A tyrosine on a helix of this PAS domain-containing protein from Nocardioides sp. HM61 offers a binder both an aromatic ring and a hydroxyl group. An arginine and a glutamate share its helix, and acidic loops lie nearby. The binder is a nanobody, numbered sequentially along its chain. All structures and changes in binding described here come from computation, and none has been checked by experiment.

Target sequence: MKRNVERLRQELEETGQQLADLRSRFDDAQQVANMGDFDWHIESDESSWSDQLYRIYGYQPQEFNASYDRFLSMVHPDDRDAVTATHRRVYETGGAWSMVERIVRPDGEVRHLATNGEVVKDEVGTPVRLRGTCVDITDRLRAENVVQGISAARLALQMGDVDSVAAFLDRTLQAARAMTTGDLVLNRSDDPDERGMVRSAARSRQT

Starting nanobody: EVQLVESGGGVVQPGGSLRLSCVASRISYEMKATAWYRQTPGNQRDWLATIPRSGRSFYADSVKGRFTVSRDNAKNTVYLQMNSLRPEDTALYYCRDLAKNYWGQGTLVTVSS

Folding the sequences together gives this model.
């Protein structure tokens, strides 16, 4: 009896070690790829986020319990309608989606996430989960924008259009900076459930 | 043991309307995310609509615009409002609690051609 219990305890400890090692290696791979994953359960409004997804959003791993409304509060206000419309469409059609949306970190930095996800249906065809991955593509997009702006300036210079050279470079620098900043109102509360929640500034939307 | 109970089925002419209700068999069970289905003889059940406790509803394409799911949490009741009914809507209609996988026995809707 006691010998069998000790064997079972050792097997549980070894399995727990293997699980911890696998989780650590998975997290390392996600950090290298700058990728996180999510799995949202509609019936409970509970979402499981990988540790890397929390870091991409600018939080400590597992710092808060993600709900749909909490997630949406961290999406850039201008992108929220497109995000919710996409999630509704996919839930209702049972398909997959791919989009780029902006999120806002607690420090105000804007990141661009390439999201790919799918609906999971149960055995009777009911859509019950949305799951997928997010890749932070912000640095890649900024680099591409800068290269395109420099190329346009070089063409203008070859054509002798000096005024256009300065205009292209100025727009390129402004666009690159704007990709990671915005006129946003951050919740700076010490409460972790409220910190970093975002509202758009009214003036940034008016023309 | 908890079961869901559907009611409000009946016979209606094409273009007519019906409202179905779904309640739990025990008052103590608070219904969670709830979905509606229908089934014709010889076929599997088709998902129609889902309403979480938050009230944000979702619909299959076949019923979008004609059916509306709603809930009254104070009465612990979920409703399916069916408008512009067609003969092909004739089926046995079920509700289901997604959290515990509780089902009802169904309520028959007949749309006479």

That tyrosine is the target's Y91, and in the starting model the binder's W47, T50 and F58 gather around it. Each variant is compared with the reference, the best design so far, which at first is the starting nanobody.

A33L/F58I appears strongly detrimental to predicted binding. In the reference, A33 of CDR1 rests against the target's E43, and F58 of CDR2 lies across the target's R88, Y91 and E92. The variant has no reliable pose. Leucine may crowd the loop, or isoleucine may be a poor replacement for a flat ring, but the two effects cannot be separated.

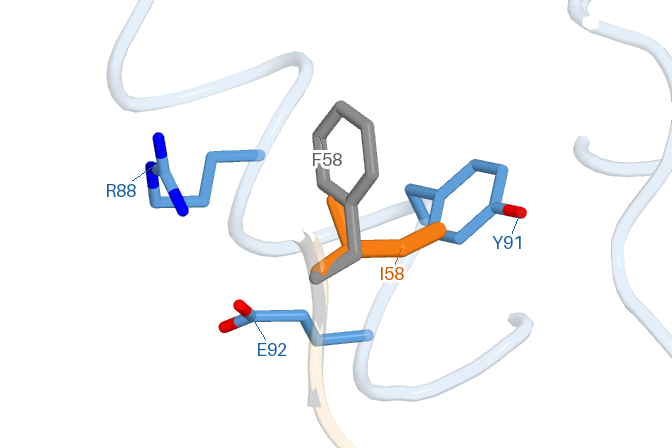
F58I overlaid on the reference pose near the target's R88, Y91 and E92, with the old side chain gray, the new one orange and target residues blue. The close-ups each come from a single predicted structure, whose polar contacts are dashed; only those that persist from model to model count as bonds in the text.

The F58K variant's predicted affinity for the target falls sharply. Again the complex cannot be modelled with confidence, and this time one substitution suffices. Lysine might seem a partner for the target's E92, but it removes the aromatic surface and would bring positive charge toward R88, which probably outweighs any such attraction.

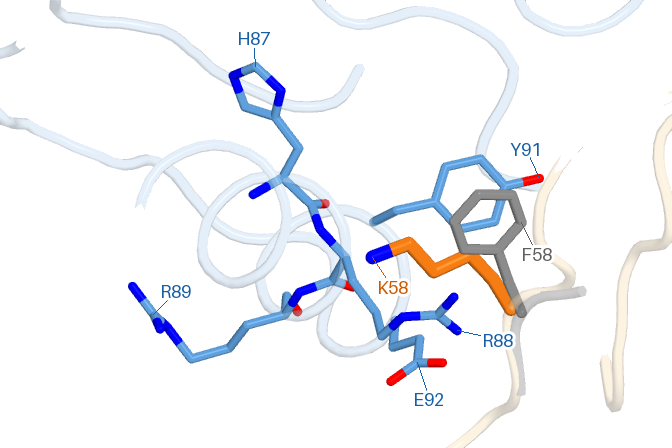
F58K overlaid on the reference pose, among the target's H87, R88, R89, Y91 and E92.

Note: A33N/L98N is expected to weaken the complex greatly. The binder's A33 and its CDR3 residue L98 make nonpolar contact with the target's E43 and T126, respectively, and no dependable pose emerges once both are asparagine. Amides are costly to bury without hydrogen-bond partners, a possible problem at either position. The starting design remains the reference.

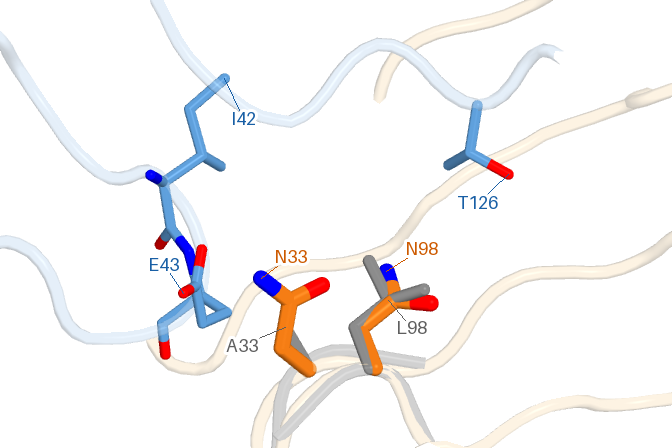
A33N/L98N overlaid on the reference pose, with the target's I42, E43 and T126.

Our model suggests that R56M enhances recognition of the target. The original CDR2 arginine sits close to the target's R88, placing like charges together. Methionine is neutral and flexible, and it settles against the target's Y68, T84 and R88. The gain plausibly combines relief from repulsion with new packing, and this variant becomes the reference.

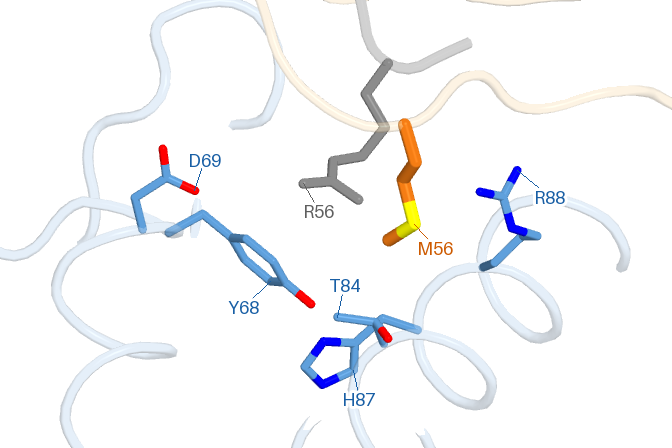
R56M beside the target's Y68, D69, T84, H87 and R88.

S57Q/A99Y appears beneficial to predicted binding. Position 57 of CDR2 forms a backbone hydrogen bond to the target's R88 with either side chain. In CDR3, A99 only grazes the target's E43, whereas tyrosine lies against both E43 and S44. The added surface makes the tyrosine the likelier contributor, although neither substitution is tested alone. Both are carried forward.

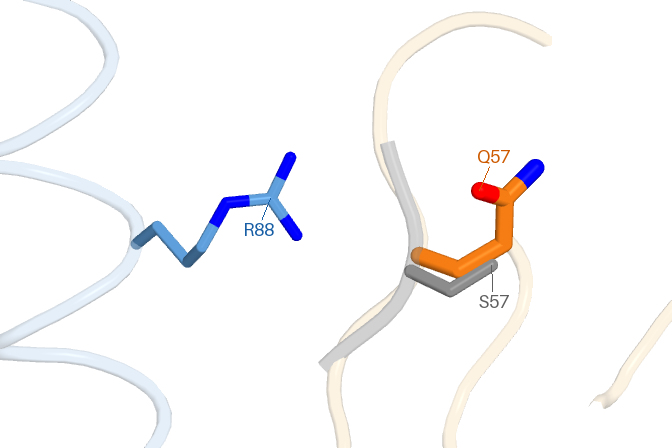
S57Q, from the S57Q/A99Y variant, next to the target's R88.

The S54N variant's computed affinity for the target increases. Serine at this CDR2 position brushes the target's D45 and D69, and asparagine extends that light contact to W40 and Y68. Elsewhere, the binder's A33 gains a backbone-to-backbone hydrogen bond with the target's E43, while M56 loses its packing against R88. Because the direct contacts are faint, the benefit may come from a small adjustment in how the nanobody sits. N54 joins the reference.

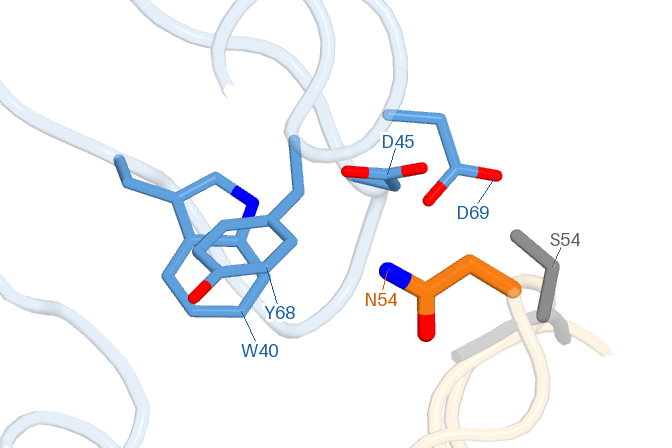
S54N with the target's W40, D45, Y68 and D69.

Note: Y99F is expected to leave the strength of the complex essentially unchanged. Phenylalanine covers the target's E43 and S44 just as tyrosine does, which suggests that the hydroxyl adds little to what the ring provides. The reference keeps Y99.

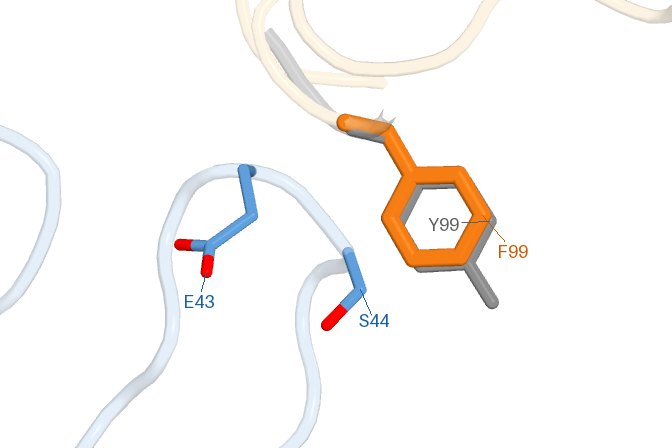
Y99F against the target's E43 and S44.

Our model suggests that K32E hinders recognition of the target. Both side chains at this CDR1 position make only marginal contact with the target's E43, so packing does not explain the loss. Electrostatic forces act over a distance, however, and glutamate is probably unwelcome beside an acidic loop. K32 stays.

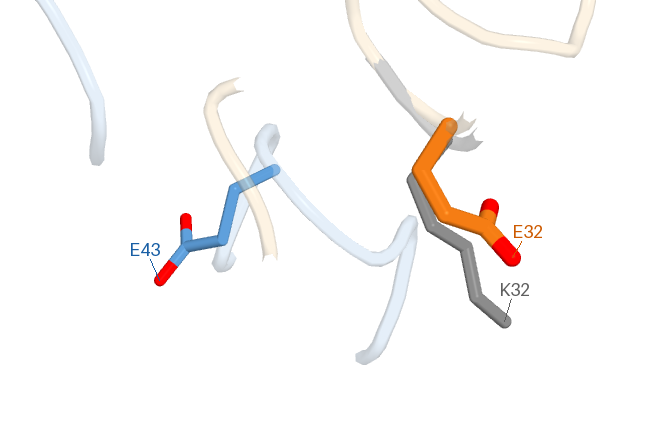
K32E near the target's E43.

S28D appears inconsequential for predicted binding. Neither serine nor aspartate at this CDR1 position makes lasting contact with the target. Unlike the charge at position 32, this one is presumably too remote to matter, and the reference is unchanged.

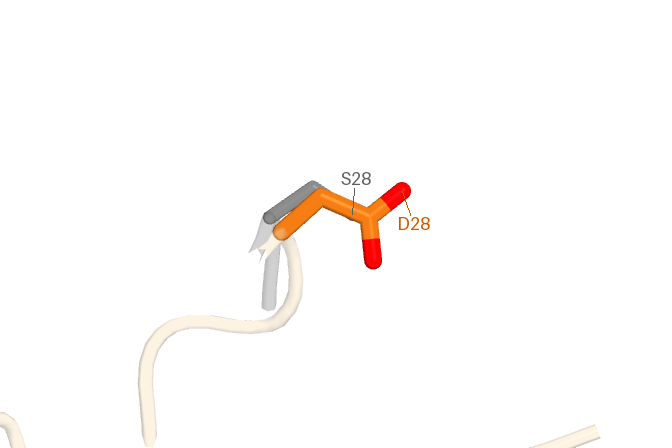
S28D, with no target residue close enough to be drawn.

The F58Y variant's modelled affinity for the target decreases. The ring still meets the target's R88 and Y91, but the backbone hydrogen bond between the binder's A33 and the target's E43 disappears. Accommodating the hydroxyl may shift the binder enough to disturb the other side of the interface. A group that makes little difference at position 99 thus carries a cost at 58, and phenylalanine is retained.

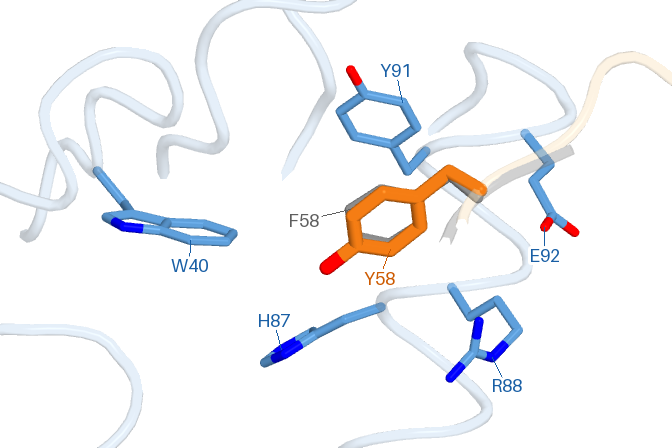
F58Y among the target's W40, H87, R88, Y91 and E92.

Note: N54S/Y99L is expected to weaken the complex considerably. Restoring serine gives up the light contacts with the target's W40 and Y68, and leucine reaches the target's S44 but no longer packs against E43. The backbone bond from the binder's A33 is also lost. Since serine has already scored below asparagine at position 54, the penalty cannot be assigned to leucine alone. Neither substitution is kept.

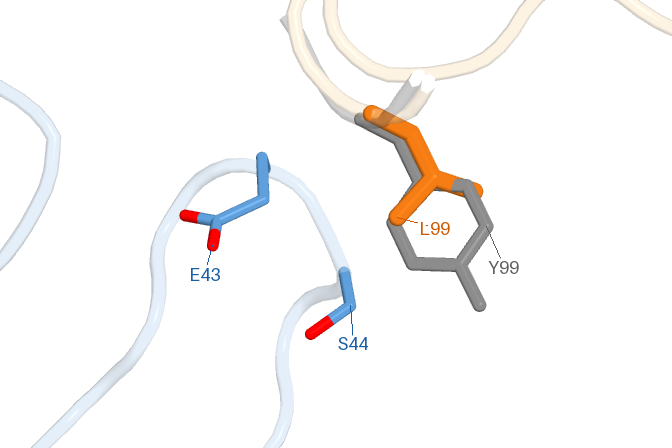
Y99L, from the N54S/Y99L variant, beside the target's E43 and S44.

Our model suggests that A33K/F58S severely hinders recognition of the target. No credible pose remains. Lysine could in principle pair with the target's E43, but it may be too long for a position where the two backbones meet. Serine, meanwhile, offers little of the surface that F58 presents to the target's R88 and Y91. Either substitution could account for the result.

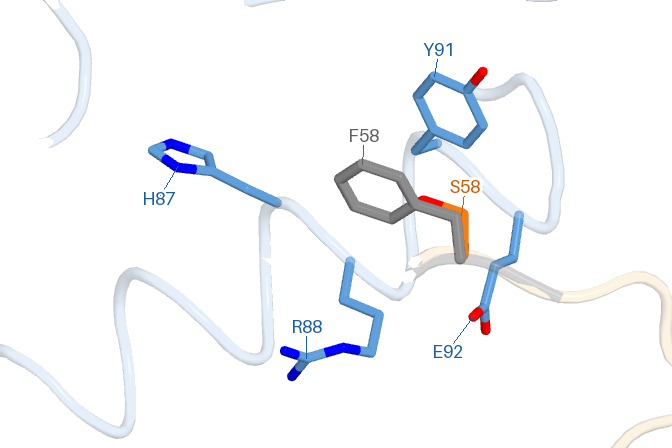
F58S, from the A33K/F58S variant, overlaid on the reference pose with the target's H87, R88, Y91 and E92.

R96N appears highly detrimental to predicted binding. This CDR3 arginine forms a salt bridge with the target's D122 and a hydrogen bond to T126, and without it the binder cannot be confidently placed. Asparagine is shorter and uncharged, so it is unlikely to fill both roles. The contrast with position 56 is instructive: an arginine's value depends on the charge it faces. R96 stays.

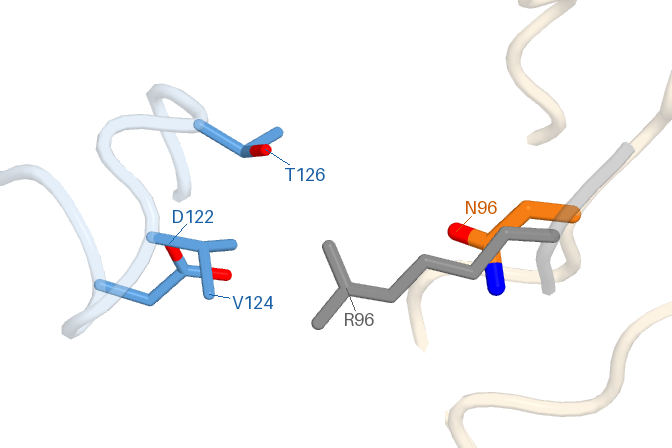
R96N with the target's D122, V124 and T126.

The K32H variant's predicted affinity for the target is roughly maintained. Histidine skims the target's E43 and S44, where lysine skims E43 alone. As histidine is mostly neutral, the earlier penalty for glutamate probably reflects added negative charge more than lost positive charge. The reference retains lysine.

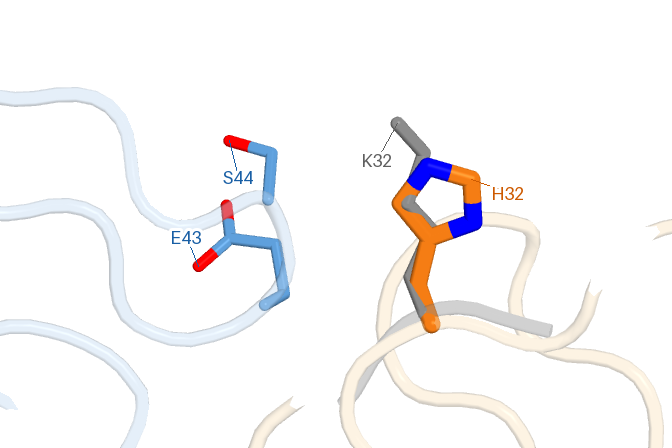
K32H near the target's E43 and S44.

Note: Y99V is expected to weaken the complex. Valine keeps contact with the target's E43 but loses S44. The binder's A33 also loses its backbone bond to E43, and L98 its packing on the same residue, while framework W47 gains contact with the target's P127. A short, branched side chain seems unable to support this loop as an aromatic ring does, and Y99 remains.

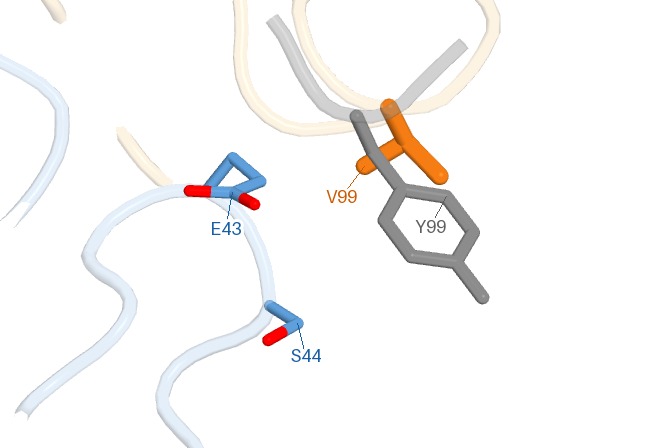
Y99V beside the target's E43 and S44.

The best design overall is S54N/R56M/S57Q/A99Y. Its interface is modelled with confidence, and it is predicted to bind far better than the starting nanobody.

Final sequence: EVQLVESGGGVVQPGGSLRLSCVASRISYEMKATAWYRQTPGNQRDWLATIPRNGMQFYADSVKGRFTVSRDNAKNTVYLQMNSLRPEDTALYYCRDLYKNYWGQGTLVTVSS

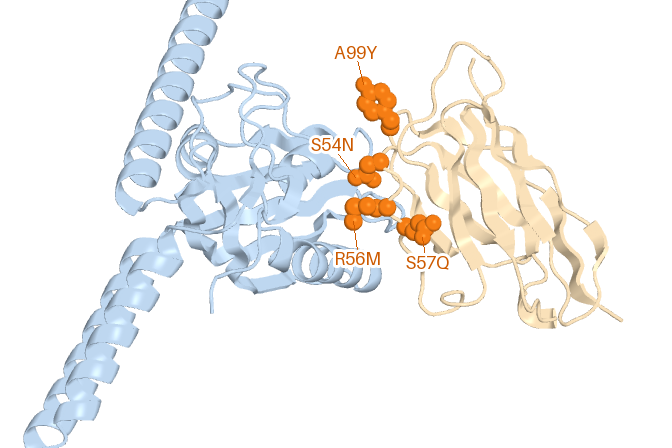
The final complex, with the target pale blue, the binder pale orange and the side chains that differ from the start shown as orange spheres.

The predictions favor a binder that holds the target's helix and its neighboring loops together. At the helix, they favor phenylalanine at binder position 58 against the target's R88 and Y91, and a neutral side chain such as methionine at 56, beside the target's Y68. The binder's W47, T50, Y59 and K64 add packing and polar contacts to Y91 and E92, although they are never varied. Across the site, the binder's R96 should be kept for the target's D122 and T126, with L98 packing alongside.

At the target's E43 and S44, the predictions favor an aromatic ring at binder position 99, either tyrosine or phenylalanine. Alanine at 33 allows the backbones to pair, though its replacements are tested only alongside other substitutions, and asparagine is preferred to serine at 54. They disfavor positive charge near the target's R88, negative charge near its E43, a hydroxyl on the ring at binder position 58, and short side chains in place of R96 or Y99.